Engineer: The target is ATP synthase subunit delta from the Microgenomates group, possibly one domain of it: MDENKVAPTIIGVVSSVETNEEQRRKIKDKALQIFDLKSADFRFSVDKTLIGGFVLLYKSMVLDLSIKRKLSEMV

The starting design is a 79-residue minibinder: SKRMEAIFKENKGALKEIYDDFKGFSRPEIDLVIISLQIQLEKMDPNSRLYTIVENALAVMQSLAGDPEAKAYVERELN

The predicted pose of the binder on its target:
Amino acid sequence: MDENKVAPTIIGVVSSVETNEEQRRKIKDKALQIFDLKSADFRFSVDKTLIGGFVLLYKSMVLDLSIKRKLSEMV
Amino acid sequence: SKRMEAIFKENKGALKEIYDDFKGFSRPEIDLVIISLQIQLEKMDPNSRLYTIVENALAVMQSLAGDPEAKAYVERELN
Repeated sequence: MDENKVAPTIIGVVSSVETNEEQRRKIKDKALQIFDLKSADFRFSVDKTLIGGFVLLYKSMVLDLSIKRKLSEMV
Repeated sequence: SKRMEAIFKENKGALKEIYDDFKGFSRPEIDLVIISLQIQLEKMDPNSRLYTIVENALAVMQSLAGDPEAKAYVERELN
């Protein structure tokens, strides 16, 4: 019963640009590896203020894989 | 390329910081950054200075992921 009632795991992915189906598949594969999960519901969104990298949202955690700060220094 | 090298030298400090910041990250985390930079490059003007800056950041990340060509380039540029 409890296994059949387990709420789906949700991973938020924030990117700087829109992504297509092939790109999202690759992103999902890596995110599952990072969090050591077999599957999850993914919620994609765009934040154009990001430059490079992704921000991953898992449970109450924020994993910032962006390099925005460093790239802005190079401009 | 000569353009990549020139821009790398102009931004060596910041590119070294990226290298050092991500050196301890897991391989899938590094791979995600690589994917993001590749997607970003697809949407940018390849003649722009910013495109070449992102190309150099990608090379840094690919070096951390073990790509031999990127390692040779980045190790040479960072000394």

How does it sit?

Analyst: The structures and binding effects, however plausible, are computed rather than measured. Binder helix 2 supplies much of the interface, with L32 among target I27, K30, I34, F54, L56 and L65. Binder S36 and Q40 hydrogen-bond to the backbone of target G53 and G52, respectively. Helix 1 lies against target I67, K70 and M74, and helix 3 also reaches that methionine.

Engineer: What does A14P do in binder helix 1?

Analyst: Predicted affinity rises, and this becomes the working design. Alanine and proline both rest against target M74, so the contacts don't explain the gain. Proline's rigid ring may favor a useful local backbone shape.

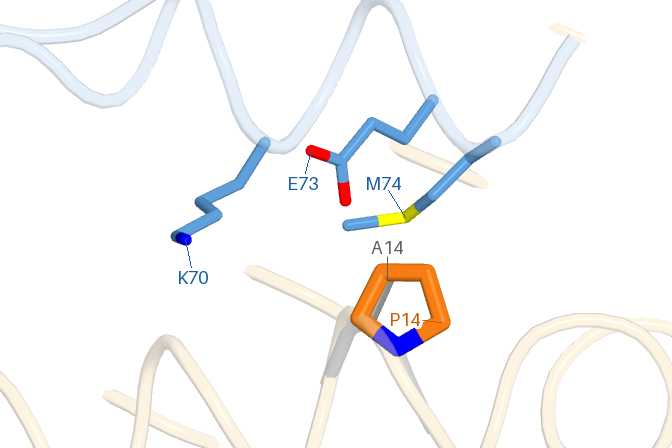
A14P beside target K70, E73 and M74, with the old side chain gray, the new one orange and target residues blue. Dashes in these pictures mark polar contacts in a single prediction; a bond that most other predictions lack is treated as absent in the text.

Engineer: And Q40L, in helix 2?

Analyst: It is predicted to be tolerated, with no clear gain, so it isn't kept. The hydrogen bond to target G52 gives way to glancing contacts with target S16, V17, I51 and G52, suggesting that this bond is dispensable.

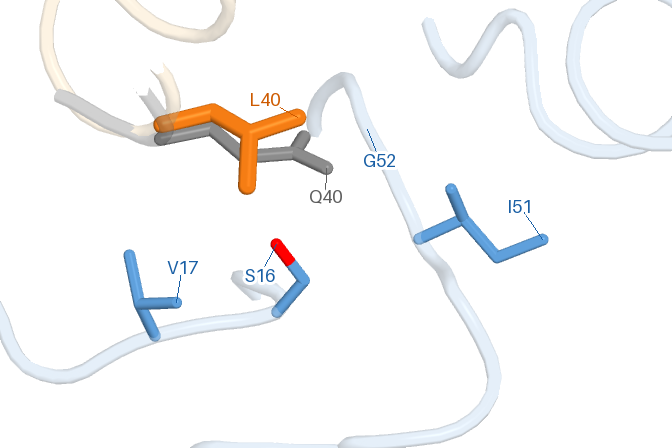
Q40L with target S16, V17, I51 and G52.

Engineer: What about M61F, in helix 3?

Analyst: The modelled interaction gets stronger, and M61F joins the working design. Methionine has no stable target contact, whereas phenylalanine reaches target I67, a suitable hydrophobic partner for its ring. Binder N11 and R49 also gain hydrogen bonds to the backbone of target V75, and R49 packs against that valine, so some benefit may be indirect.

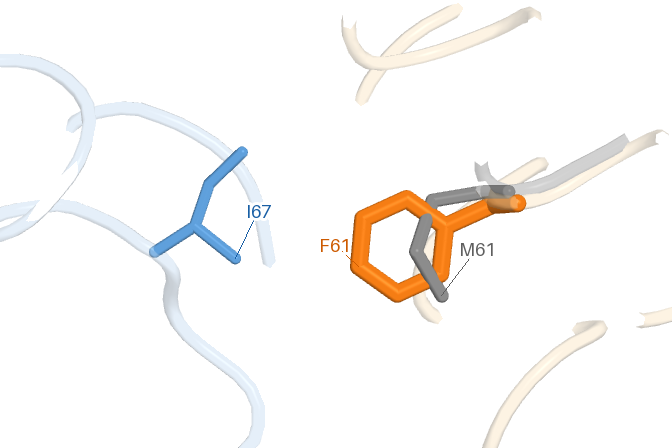
M61F with target I67.

Engineer: How does Q40T/K43M fare in helix 2?

Analyst: Predicted affinity falls. Threonine loses the hydrogen bond and only brushes target S16 and G52, while methionine keeps lysine's contact with target V17. Leucine also lacks that bond at no apparent cost, so its loss is an unconvincing explanation, and neither change can be singled out.

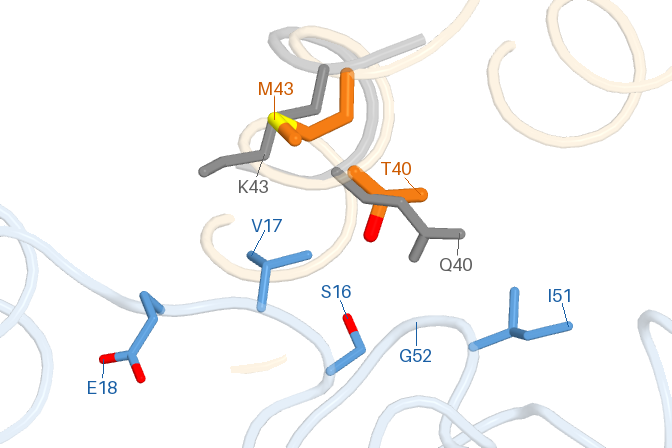
Q40T/K43M with target S16, V17, E18, I51 and G52.

Engineer: What happens with P28S, early in helix 2?

Analyst: The change is predicted to be damaging. Proline lies against target Q33 and I34; serine keeps the I34 contact and hydrogen-bonds to Q33. That bond apparently fails to make up for the ring's packing or rigidity.

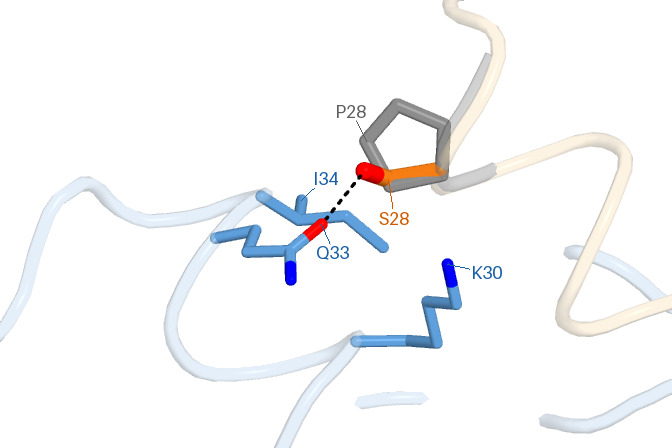
P28S with target K30, Q33 and I34.

Engineer: And L37T/E42Q, further along that helix?

Analyst: Predicted affinity decreases sharply. Binder L37 touches target G52 and I67, but the smaller, more polar threonine finds no lasting partner. Binder E42's hydrogen bond to target Q23 dwindles to a faint contact, and binder E29 loses target L65. Either change could be responsible, or both.

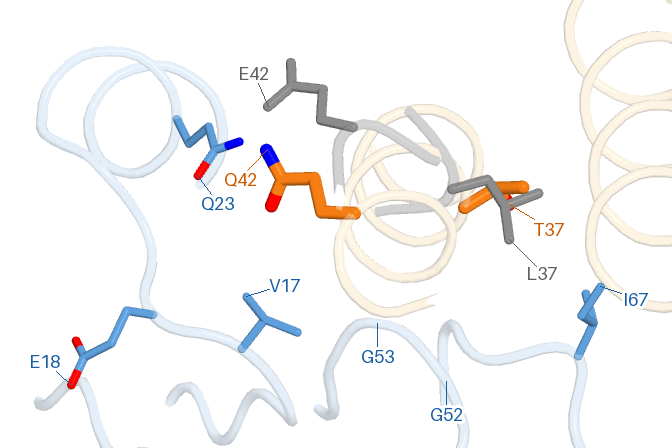
L37T/E42Q with target V17, E18, Q23, G52, G53 and I67.

Engineer: What does E29D do, also in helix 2?

Analyst: The modelled interaction gets much weaker. Glutamate lies against target I34 and L65, while the aspartate variant cannot be placed reliably on the target. The charge is unchanged, so the shorter reach may matter, but there are no dependable new contacts to confirm that.

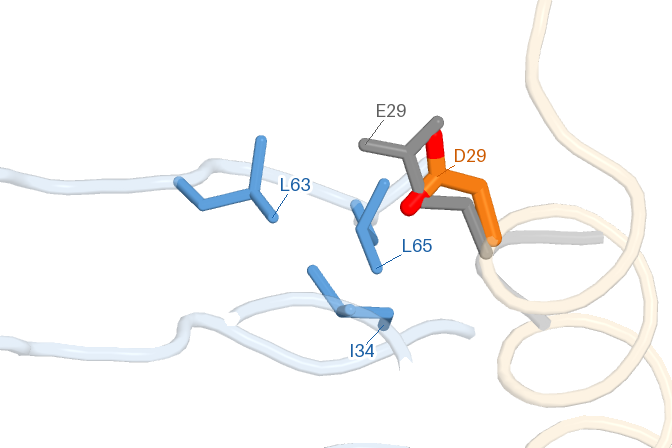
E29D with target I34, L63 and L65.

Engineer: How about P14N, in helix 1?

Analyst: Predicted affinity decreases, so proline stays. Asparagine still meets target M74, but binder N11 and R49 lose their hold on target V75. Since alanine, proline and asparagine all touch the same methionine, proline's advantage plausibly lies in positioning nearby residues.

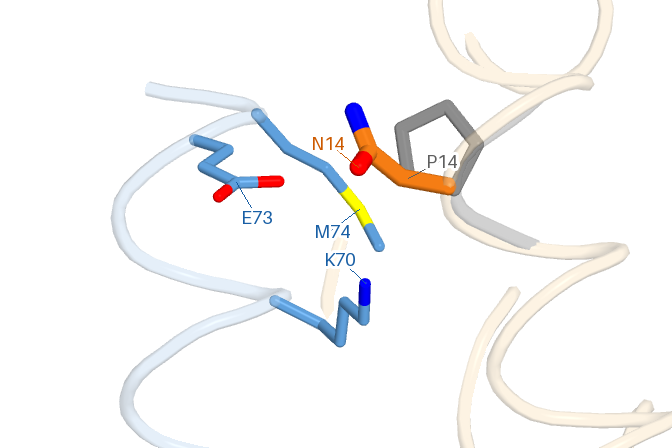
P14N with target K70, E73 and M74.

Engineer: And L37F, in helix 2?

Analyst: This is predicted to be damaging. Phenylalanine retains leucine's contacts with target G52 and I67. However, binder N11 and E42 lose their hydrogen bonds to target V75 and Q23, and binder I35 leaves target F54. The bulkier ring may shift the binder's seating.

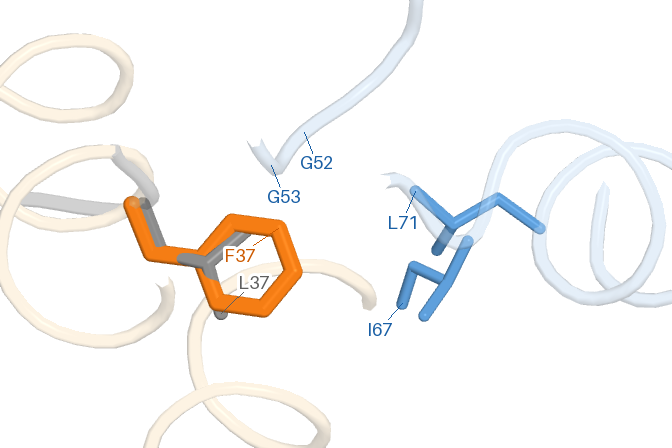
L37F with target G52, G53, I67 and L71.

Engineer: What about F25Y/Q40L, in the loop before helix 2 and the helix itself?

Analyst: The pair is predicted to be advantageous, and both enter the working design. Tyrosine rests on target L65 as phenylalanine does, and leucine trades the bond to target G52 for a light touch on target I51. Binder I53 gains target V75, while binder V33 and L37 lose target L65 and G52, respectively. Q40L's neutral showing in an earlier design hints at a role for tyrosine, but no variant isolates F25Y, and the contacts offer no clear explanation.

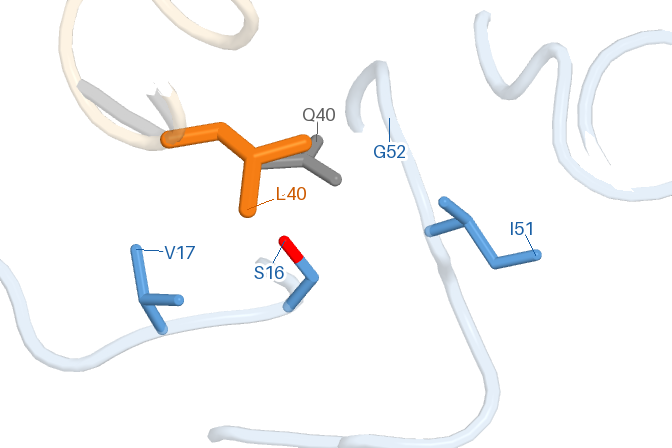
Q40L with target S16, V17, I51 and G52.

Engineer: What does R49F do in helix 3?

Analyst: Predicted affinity holds about level, and arginine stays. Phenylalanine keeps the packing against target V75 without the backbone hydrogen bond. Perhaps hydrophobic contact compensates, or that bond contributes little.

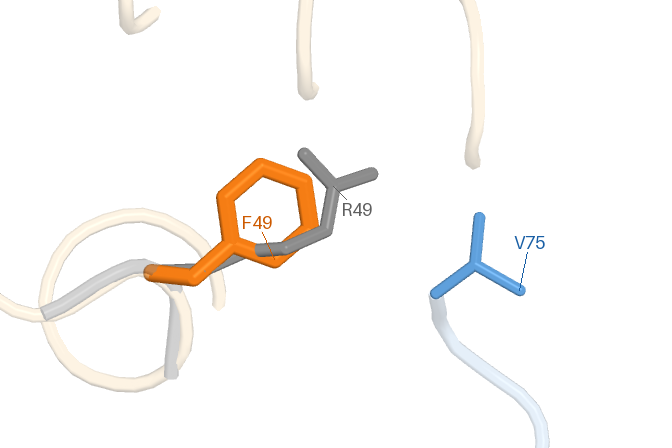
R49F with target V75.

Engineer: And N11D, in helix 1?

Analyst: Predicted affinity falls steeply. Asparagine touches target M74 and hydrogen-bonds to the backbone of target V75. Aspartate sustains neither contact, and binder R49 also loses that valine. A likely reason is that aspartate's side chain cannot donate a hydrogen bond, and its charge may be unwelcome beside the end of the target chain.

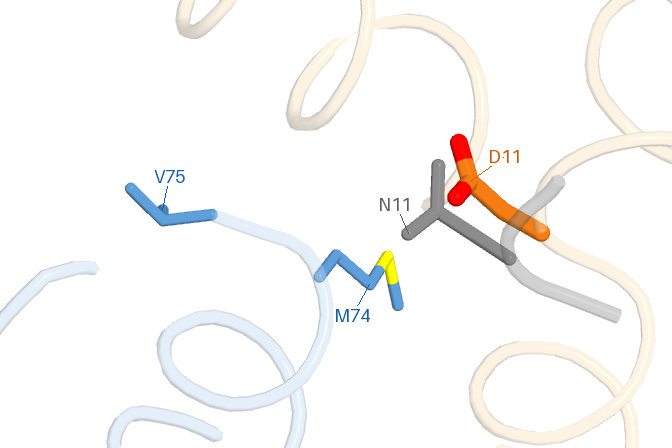
N11D with target M74 and V75.

Engineer: How does E17L fare on the same helix?

Analyst: It is predicted to be tolerated, without improvement, so glutamate remains. Leucine still lies against target K70, but gives up the salt bridge to it and removes a negative charge near target E73. The lost attraction and relieved repulsion may roughly cancel.

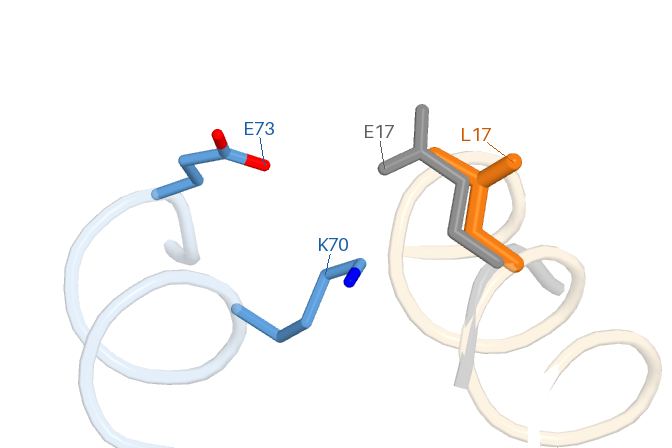
E17L with target K70 and E73.

Engineer: What about S36T, in the middle of helix 2?

Analyst: The modelled interaction gets far weaker. Threonine still contacts target G53 and F54 but loses serine's hydrogen bond to the G53 backbone. Binder P28, I35 and I53 also lose target K30, F54 and V75, respectively. The extra methyl group may keep the hydroxyl from lining up in a tight space.

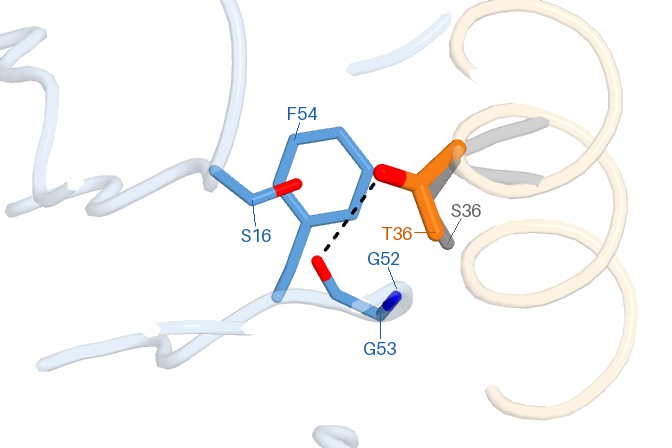
S36T with target S16, G52, G53 and F54.

Engineer: And E17T/S36L, across helices 1 and 2?

Analyst: This variant is predicted to be severely damaging. Threonine touches target K70 without a salt bridge, and leucine meets target I27 and F54 without bonding to target G53. Binder L40 gains target G52, but binder N11 loses its bond to target V75, and binder P28 and E29 lose target K30 and L65. The S36T result makes position 36 the likelier cause, though the two changes aren't separated.

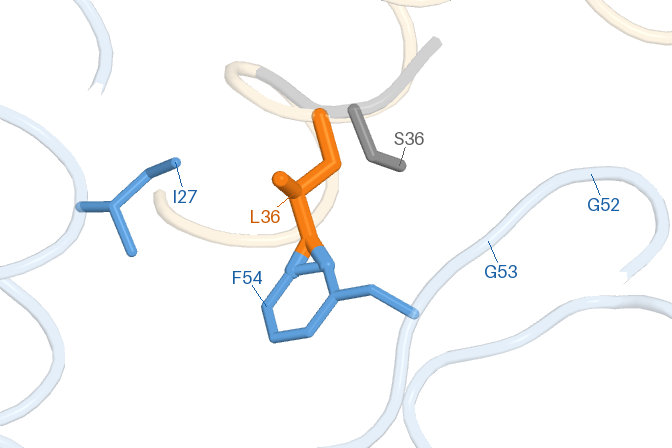
S36L with target I27, G52, G53 and F54.

Engineer: What happens with E29F, in helix 2?

Analyst: Predicted affinity falls a long way. Like glutamate in the working design, phenylalanine contacts target I34, L63 and L65. Binder S36 gains a hydrogen bond to the backbone of target L65, and binder L40 gains target G52, but binder Y25, P28 and L32 lose target L65, K30 and L56, respectively. The ring may displace its neighbors. Together with E29D, this suggests a need for glutamate's length and slender shape.

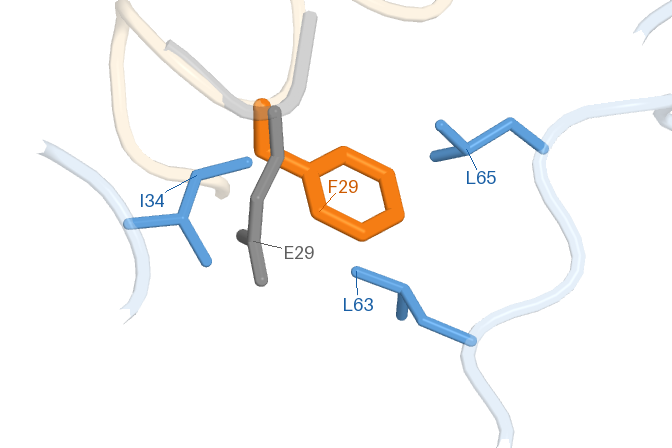
E29F with target I34, L63 and L65.

Engineer: Which design comes out best overall?

Analyst: The one carrying A14P/F25Y/Q40L/M61F: SKRMEAIFKENKGPLKEIYDDFKGYSRPEIDLVIISLQILLEKMDPNSRLYTIVENALAVFQSLAGDPEAKAYVERELN

Its predicted affinity is far above that of the starting design, and its interface is modelled with confidence.

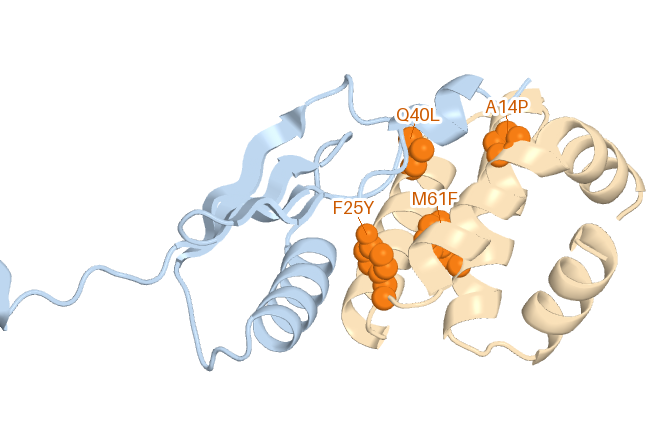
The whole final complex, with the target pale blue, the binder pale orange and the side chains that differ from the start as orange spheres.

Engineer: So what does this target want from a binder?

Analyst: The predictions favor close hydrophobic packing anchored by hydrogen bonds to the target's backbone. Binder L32 sits at the center of the packing, though no variant probes it. Target I67 suits leucine at binder position 37 and phenylalanine at 61. For the anchors, the predictions favor a small serine at binder position 36, facing target G53, and a neutral donor, asparagine, at 11, facing target V75.

They also favor binder prolines at 14 and 28, glutamate at 29, and Y25 with L40 as a pair. Binder positions 17 and 49 each accept a hydrophobic replacement without gain. The changes to avoid in the binder are a negative charge at 11, extra bulk at 36 or 37, and a shorter or aromatic side chain at 29.